Interviewer: An arginine on one of the target's strands faces a cluster of acidic and aromatic side chains from the antibody. The target is an FAD-binding FR-type domain-containing protein from Flexivirga, possibly just one domain of it, and the binder is an antibody Fv, numbered sequentially along each chain.

The target sequence is: MTADAQTTLSVTVEPQGLLSRLGAQPVVRVDSREHPARWGEPVTLAVQPGDHRAKAFYRYRGSKREIAPAGRTIAVGAGEHVRLVARVDGDDGAPTLRRV

The starting design is: VH: QVQLQQSDAELVKPGASVKISCKASGYTEDLGFMHWVKQKPEQGLEWIGYIDADFGVIKYNEKFKGKATLTADKSSSTAYMQLNSLTSEDSAVYFCKMQEPYYWGQGTTLTVSS VL: DIVMTQSQKFMSTSLGNRVSVTCKASQNVYKAVAWFQQKPGQSPKTLIYSASTRQSGVPDRFTGSGSGTDFTLTINNVQSEDLAEYFCQQGANGKYTFGGGTKLEIK

Here is the predicted structure of the unmutated complex.
Amino acid sequence: MTADAQTTLSVTVEPQGLLSRLGAQPVVRVDSREHPARWGEPVTLAVQPGDHRAKAFYRYRGSKREIAPAGRTIAVGAGEHVRLVARVDGDDGAPTLRRV
Amino acid sequence: QVQLQQSDAELVKPGASVKISCKASGYTEDLGFMHWVKQKPEQGLEWIGYIDADFGVIKYNEKFKGKATLTADKSSSTAYMQLNSLTSEDSAVYFCKMQEPYYWGQGTTLTVSS
Amino acid sequence: DIVMTQSQKFMSTSLGNRVSVTCKASQNVYKAVAWFQQKPGQSPKTLIYSASTRQSGVPDRFTGSGSGTDFTLTINNVQSEDLAEYFCQQGANGKYTFGGGTKLEIK
Repeated sequence: MTADAQTTLSVTVEPQGLLSRLGAQPVVRVDSREHPARWGEPVTLAVQPGDHRAKAFYRYRGSKREIAPAGRTIAVGAGEHVRLVARVDGDDGAPTLRRV
Repeated sequence: QVQLQQSDAELVKPGASVKISCKASGYTEDLGFMHWVKQKPEQGLEWIGYIDADFGVIKYNEKFKGKATLTADKSSSTAYMQLNSLTSEDSAVYFCKMQEPYYWGQGTTLTVSS
Repeated sequence: DIVMTQSQKFMSTSLGNRVSVTCKASQNVYKAVAWFQQKPGQSPKTLIYSASTRQSGVPDRFTGSGSGTDFTLTINNVQSEDLAEYFCQQGANGKYTFGGGTKLEIK
């Protein structure tokens, strides 16, 4: 049985112990779908090759506000495993989402 | 539930420019990839390009570089396409289309006539 | 550029029948294919994305299948409102191309 090579996009929100203790929940959005995340654990998604939108942020329980959002477009080639890392306090304190 | 409302039909002279608008309503998050598509009778559909206003990315079909300019205003949830140096070959129906959610505008008919 | 070919420009069928619209890509596009329906005088509507995933609100009688280069939109139990033109589209290389369309006539 032949299967196509898995094309994946992975997003990890770097651990933030203080935010975790305060009940902040990291969230990963790829295209239009939100995926609940855990600090430091990758969210790995099978995607079709092509252009995608990725965004990472956090929320407090009971709020819909996106805090420290970092988003980008990302091209994912066929059979490619693209890994992104989000930092809520990245460059100059501004949130970042970088390919690694 | 999502609606993409495009500006009205345009009748213009060769050499002119036109700016077509596409306003999203009923979906107030990111605009996402907003595509523009050309349809001529009997000639099918052609992709012009997309704009992602939230992340500042624009990609054009090479055929339309220099012909089309894509812009957007996030605060009004409106995307725009300007077409320059119009000729009769530019007469067509132009659609905006969101990639996700997968909705199309109603189309804007452009007639270029001397 | 990746060319999407719909070899049948016209198809005719009767109510209640099953019809298949085909689309062939000039190279492997995996499952990065969408199908659209355009009724006369209207804008296109998305039926299927990612080759086989139905858009919300699309009846179950529309199914998509295929991967690689060969794709099929199947319409089961054809209804009178299915009179339309059907287009495939690929986006696997971040550049988007459409098939030439297939007009479905009923009766």

What surrounds that arginine, and what kind of evidence do we have?

Designer: The structures are predicted, and every verdict on binding is calculated from their interfaces, not measured. The arginine is target R53. Heavy-chain D30, D52 and D54 form salt bridges with it, while heavy-chain F33 and F55 lie against it. Nearby, target D51 meets heavy-chain Y50 and K59. The light chain covers a target loop running through Q48, P49 and G50. Each trial is compared with the parent sequence, meaning the best design up to that point.

Interviewer: What happens with heavy-chain Y27R/F55V, in CDR-H1 and CDR-H2?

Designer: The modelled interface deteriorates sharply. Position 27 has no lasting contact with the target as either tyrosine or arginine. F55 rests against target R53, G71 and R72, and the smaller valine keeps G71 and R72 but misses R53. Heavy-chain D30 also loses its salt bridge to target K55. Less cover over R53 is a plausible cause, though the two substitutions cannot be separated.

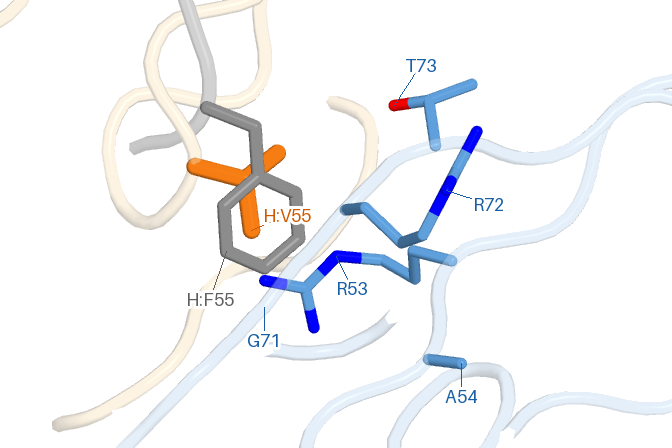
Heavy-chain F55V beside target R53, G71, R72 and T73, with the old side chain gray, the new one orange and the target's residues blue. These views use one predicted model apiece and draw its polar contacts as dashes; some don't hold up in repeat predictions, and the text doesn't count them.

Interviewer: How about heavy-chain V57A in CDR-H2 with light-chain K31N in CDR-L1?

Designer: The modelled interface improves, and both enter the parent sequence. V57 only grazes target T73, whereas alanine settles against it, perhaps because a smaller side chain lets the loop approach. The light-chain contacts don't explain the gain: N31 has only a faint contact with target Q48, and the backbone hydrogen bonds from positions 31 and 32 to Q48 disappear. Neither substitution can take the credit alone.

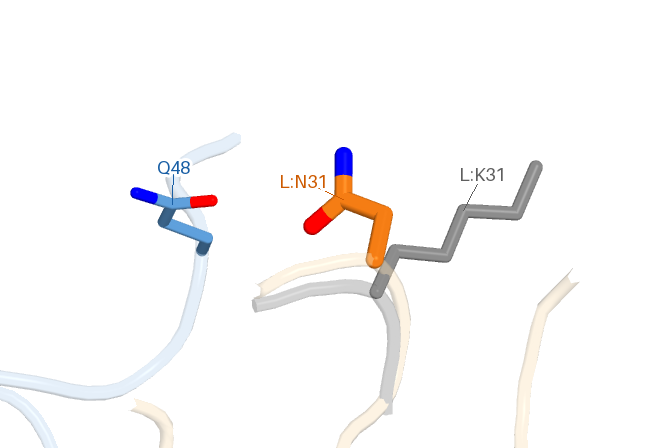
Light-chain K31N beside target Q48.

Interviewer: And heavy-chain F33Y in CDR-H1 with light-chain G94W in CDR-L3?

Designer: Here the modelled interface deteriorates badly, and the complex can't be predicted reliably. In the parent sequence, F33 nestles among target D51, H52, R53 and T73, while G94 brushes G50 and D51. An added hydroxyl or a bulky indole might crowd these places, but there are no trustworthy new contacts to check.

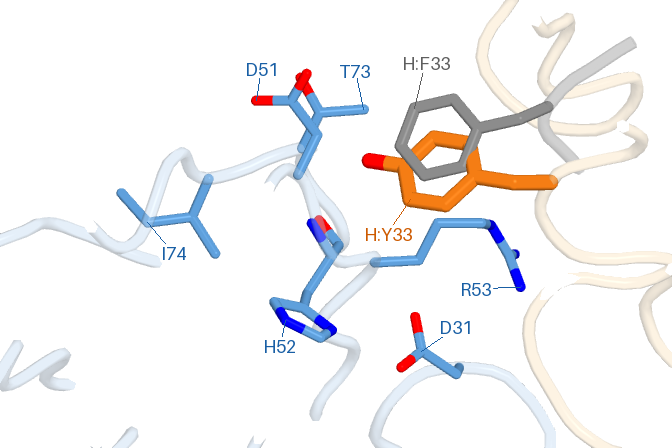
Heavy-chain F33Y among target D31, D51, H52, R53, T73 and I74.

Interviewer: What does heavy-chain E100H in CDR-H3 do alongside light-chain Y49R in the framework?

Designer: There is a large deterioration of the modelled interface, leaving the antibody's placement uncertain. E100 sits near the like charge of target D31, but it also leans on target S32 and hydrogen-bonds to it. Histidine removes the negative charge and may sacrifice that bond. Y49 has no regular target contact, so arginine there could act indirectly.

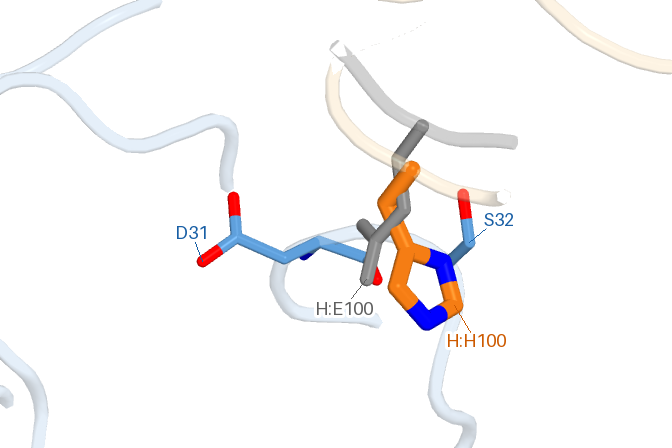
Heavy-chain E100H near target D31 and S32.

Interviewer: Where does heavy-chain D30F/A57V lead?

Designer: The modelled interface deteriorates. D30 lies against target R53 and forms a salt bridge with it, while phenylalanine makes no sustained contact with the target. The restored valine at 57 still meets target T73. Losing an acid beside a basic patch is the more visible explanation, although valine may contribute.

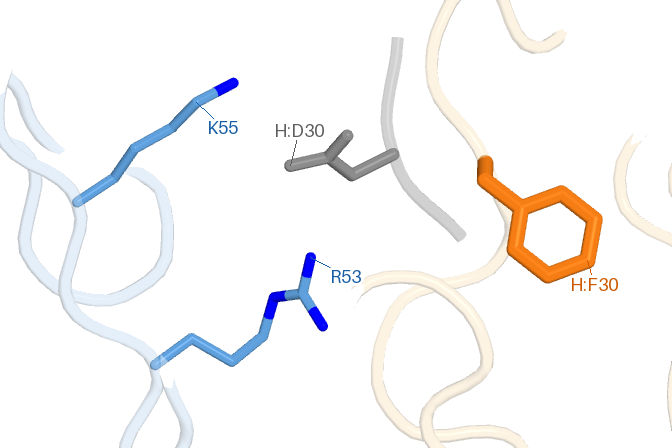
Heavy-chain D30F near target R53 and K55.

Interviewer: Take heavy-chain F55L with light-chain Y96V, in CDR-L3.

Designer: That pair makes the modelled interface deteriorate severely. Leucine reaches the same target residues as phenylalanine does in this parent sequence: R53, G71, R72 and T73. Light-chain position 96 loses a glancing contact with target D51, and heavy-chain D52 comes away from T73. These small changes don't account well for so large a drop. A flat ring may fit better at 55, or Y96 may support the neighbouring loops.

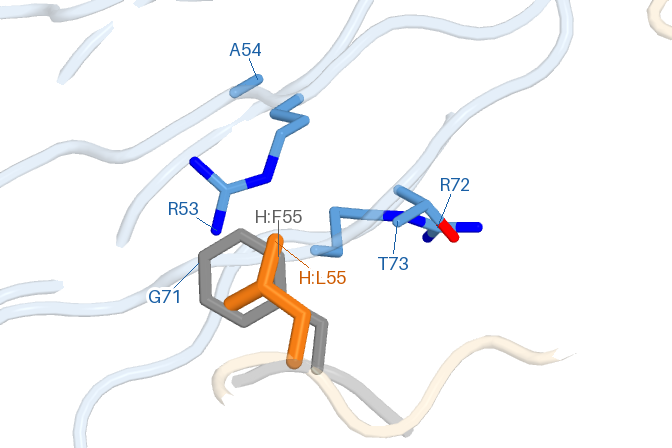
Heavy-chain F55L beside target R53, G71, R72 and T73.

Interviewer: What about heavy-chain E29G/D30E, side by side in CDR-H1?

Designer: With these the modelled interface improves, and both are carried forward. In the parent sequence, E29 sits near target E66, acid against acid, and glycine removes that encounter. D30 pairs only with target R53, whereas the longer glutamate forms salt bridges with R29, R53 and K55. Heavy-chain D52 gives up some close contact with R53. Greater reach and less repulsion may both help, but neither is tested alone.

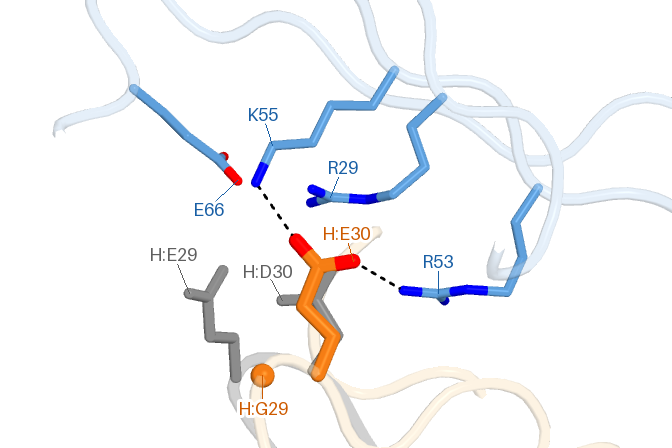
Heavy-chain E29G/D30E with target R29, R53, K55 and E66.

Interviewer: How does heavy-chain G32Q/D54N fare, in CDR-H1 and CDR-H2?

Designer: The modelled interface deteriorates greatly, with no dependable arrangement of the complex. Both original residues only skim target R53 in this parent sequence. Glutamine adds a side chain where the loop may need glycine's flexibility, and asparagine removes a negative charge near the arginine. Either could matter, and the contacts can't decide between them.

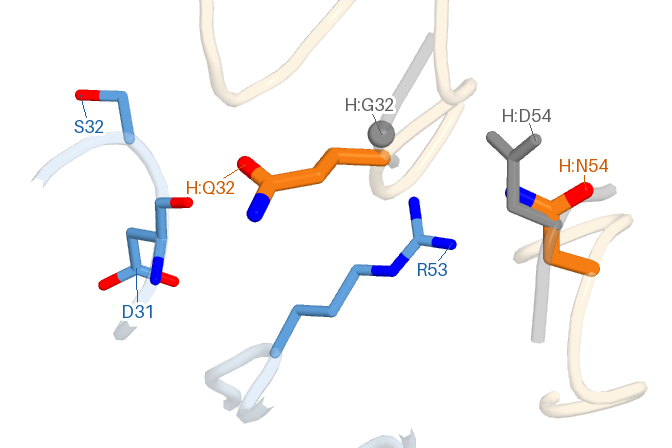
Heavy-chain G32Q/D54N near target D31, S32 and R53.

Interviewer: And heavy-chain G32Y/F55L?

Designer: The result is a deterioration of the modelled interface. Tyrosine does find room, lying against target D31, S32 and R53, and heavy-chain D54 gains a salt bridge to target K55. But leucine loses the contacts F55 has with target K55 and T73, and heavy-chain D52 and A57 also leave T73. My inference is that the new contacts don't compensate for a poorer fit of CDR-H2 along the strand.

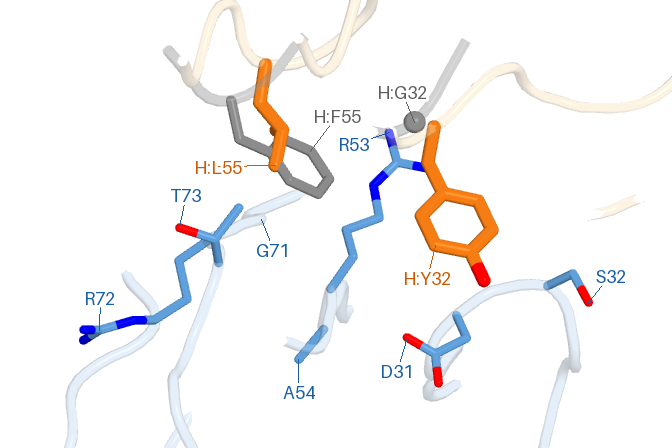
Heavy-chain G32Y/F55L with target D31, S32, R53, G71, R72 and T73.

Interviewer: What does heavy-chain A57D do by itself?

Designer: The modelled interface deteriorates steeply. Aspartate keeps alanine's contact with target T73 and adds a hydrogen bond to it. Light-chain N31 and Y96 gain hydrogen bonds to target Q48 and D51 respectively, while heavy-chain F55 loses touch with target K55. Those contacts hardly predict the outcome. Pressing a charge against threonine probably costs more in lost hydration than the new bonds return.

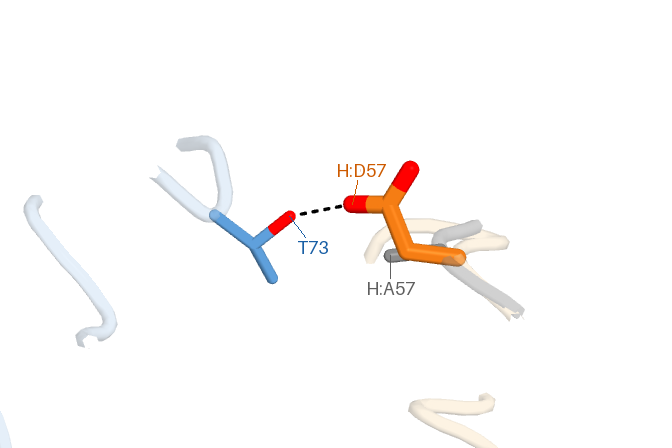
Heavy-chain A57D beside target T73.

Interviewer: What comes of heavy-chain Y50R/D52E, both in CDR-H2?

Designer: A major deterioration of the modelled interface, and no clear docking position. Y50 lies against target D51 and hydrogen-bonds to it, while D52 pairs with target R53 and touches T73. Arginine replaces the ring and glutamate lengthens the acid, so either could upset the local fit.

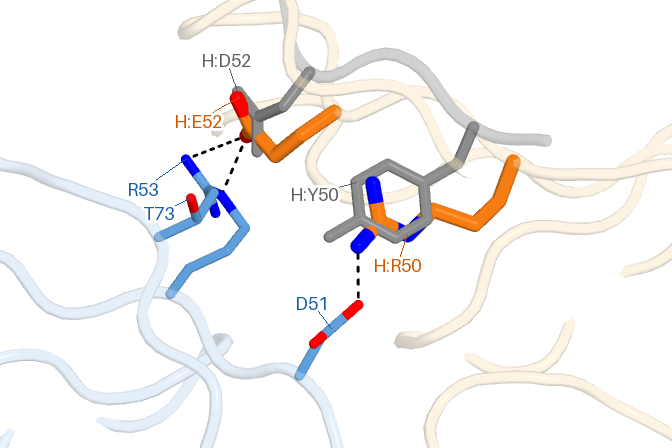
Heavy-chain Y50R/D52E near target D51, R53 and T73.

Interviewer: And heavy-chain Y50R alone?

Designer: The modelled interface again deteriorates heavily, so Y50R needs no help from D52E to do harm. Arginine forms a salt bridge with target D51, replacing tyrosine's hydrogen bond and snug contact. Heavy-chain D52 and D54 close in on target R53, but F55 leaves T73, and D52 trades its packing there for a hydrogen bond. D51 starts out with heavy-chain K59 as a partner, so the ring's shape may be worth more than another positive charge.

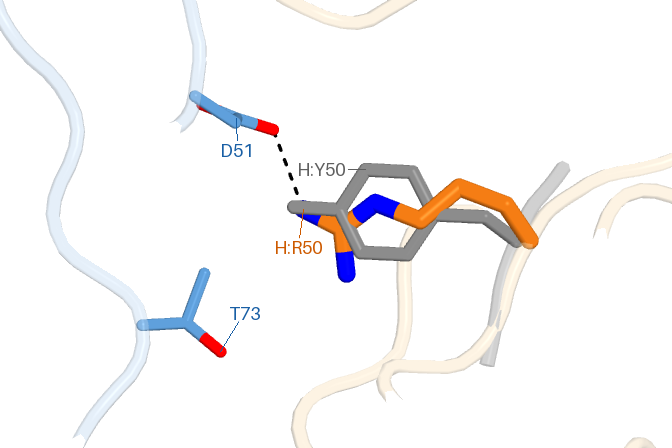
Heavy-chain Y50R near target D51 and T73.

Interviewer: What is the effect of light-chain A32V, in CDR-L1?

Designer: The modelled interface improves, and valine joins the parent sequence. Alanine scarcely reaches target Q48, while valine's extra methyl groups rest against it, probably filling a small gap. The gain comes even though heavy-chain E30 now lies near the like charge of target E66.

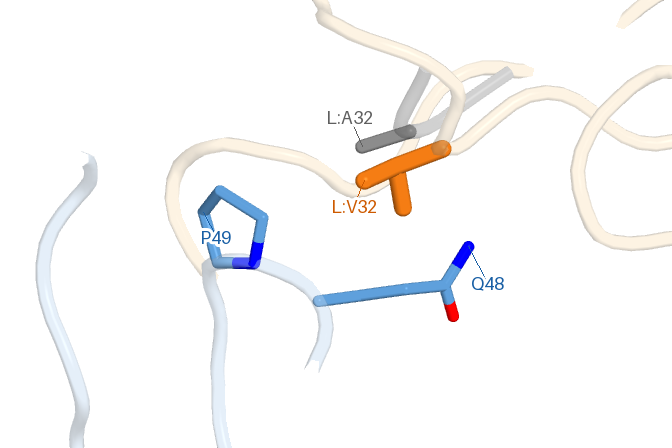
Light-chain A32V beside target Q48 and P49.

Interviewer: How does heavy-chain Y50S/D54P turn out?

Designer: The modelled interface deteriorates drastically, and the prediction can't settle on a binding mode. Serine keeps a hydroxyl but lacks the ring and reach that Y50 brings to target D51. Proline cannot make the salt bridge that D54 has with target R53 in this parent sequence, and it may distort the loop. Their separate effects are unknown.

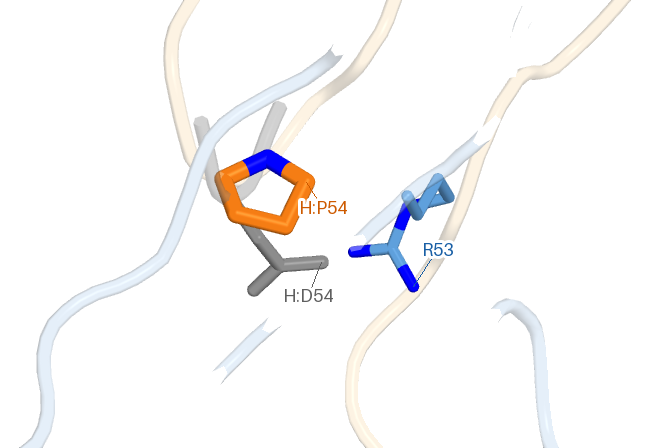
Heavy-chain D54P near target R53, with the variant laid onto the earlier design's pose.

Interviewer: And heavy-chain Q99Y, in CDR-H3?

Designer: The modelled interface is essentially unchanged, and the parent sequence keeps glutamine. A marginal contact with target D51 gives way to an equally marginal one with Q48, suggesting that neither side chain contributes much.

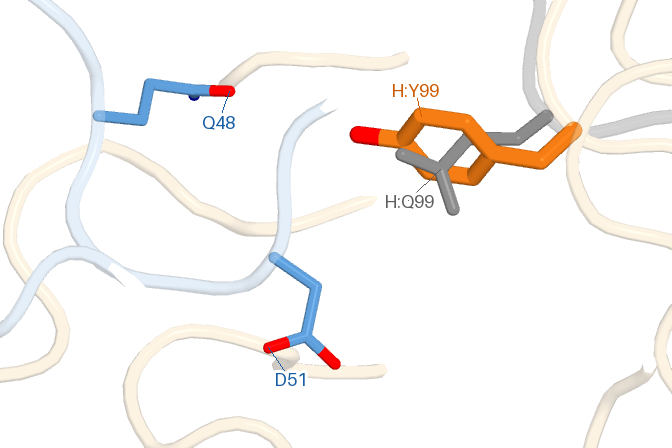
Heavy-chain Q99Y near target Q48 and D51.

Interviewer: Which design comes out best overall?

Designer: The one with heavy-chain E29G/D30E/V57A and light-chain K31N/A32V. Its modelled interface improves greatly over the start and is predicted with confidence. In this model, light-chain N31 and S50 both hydrogen-bond to target Q48, next to V32.

Its sequence is: VH: QVQLQQSDAELVKPGASVKISCKASGYTGELGFMHWVKQKPEQGLEWIGYIDADFGAIKYNEKFKGKATLTADKSSSTAYMQLNSLTSEDSAVYFCKMQEPYYWGQGTTLTVSS VL: DIVMTQSQKFMSTSLGNRVSVTCKASQNVYNVVAWFQQKPGQSPKTLIYSASTRQSGVPDRFTGSGSGTDFTLTINNVQSEDLAEYFCQQGANGKYTFGGGTKLEIK

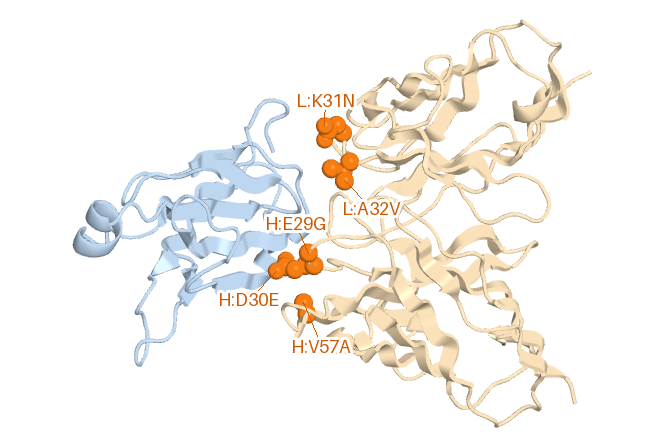
The whole final complex, with the target pale blue, the binder pale orange and the side chains that differ from the start as orange spheres.

Interviewer: So what does this target want from a binder?

Designer: The predictions favor acids around target R53: heavy-chain D52 and D54, plus a glutamate at 30 long enough to reach R29 and K55 too. They favor keeping heavy-chain F33 and F55 against the strands that carry R53 and T73, although neither is changed in isolation, and a small, uncharged residue at 57 beside T73. Target D51 is served by heavy-chain Y50 and K59, and target S32 by heavy-chain E100. On the light chain, Y30 covers target P49 and A78, while Q48 suits a compact hydrophobic residue at 32 with hydrogen-bonding neighbours.

The clearest things to avoid are aspartate at heavy-chain 57 and arginine at heavy-chain 50, each of which adds a polar contact yet greatly weakens predicted binding. Paired substitutions also argue, less directly, against shrinking heavy-chain F55, replacing heavy-chain G32 or removing the acids around target R53.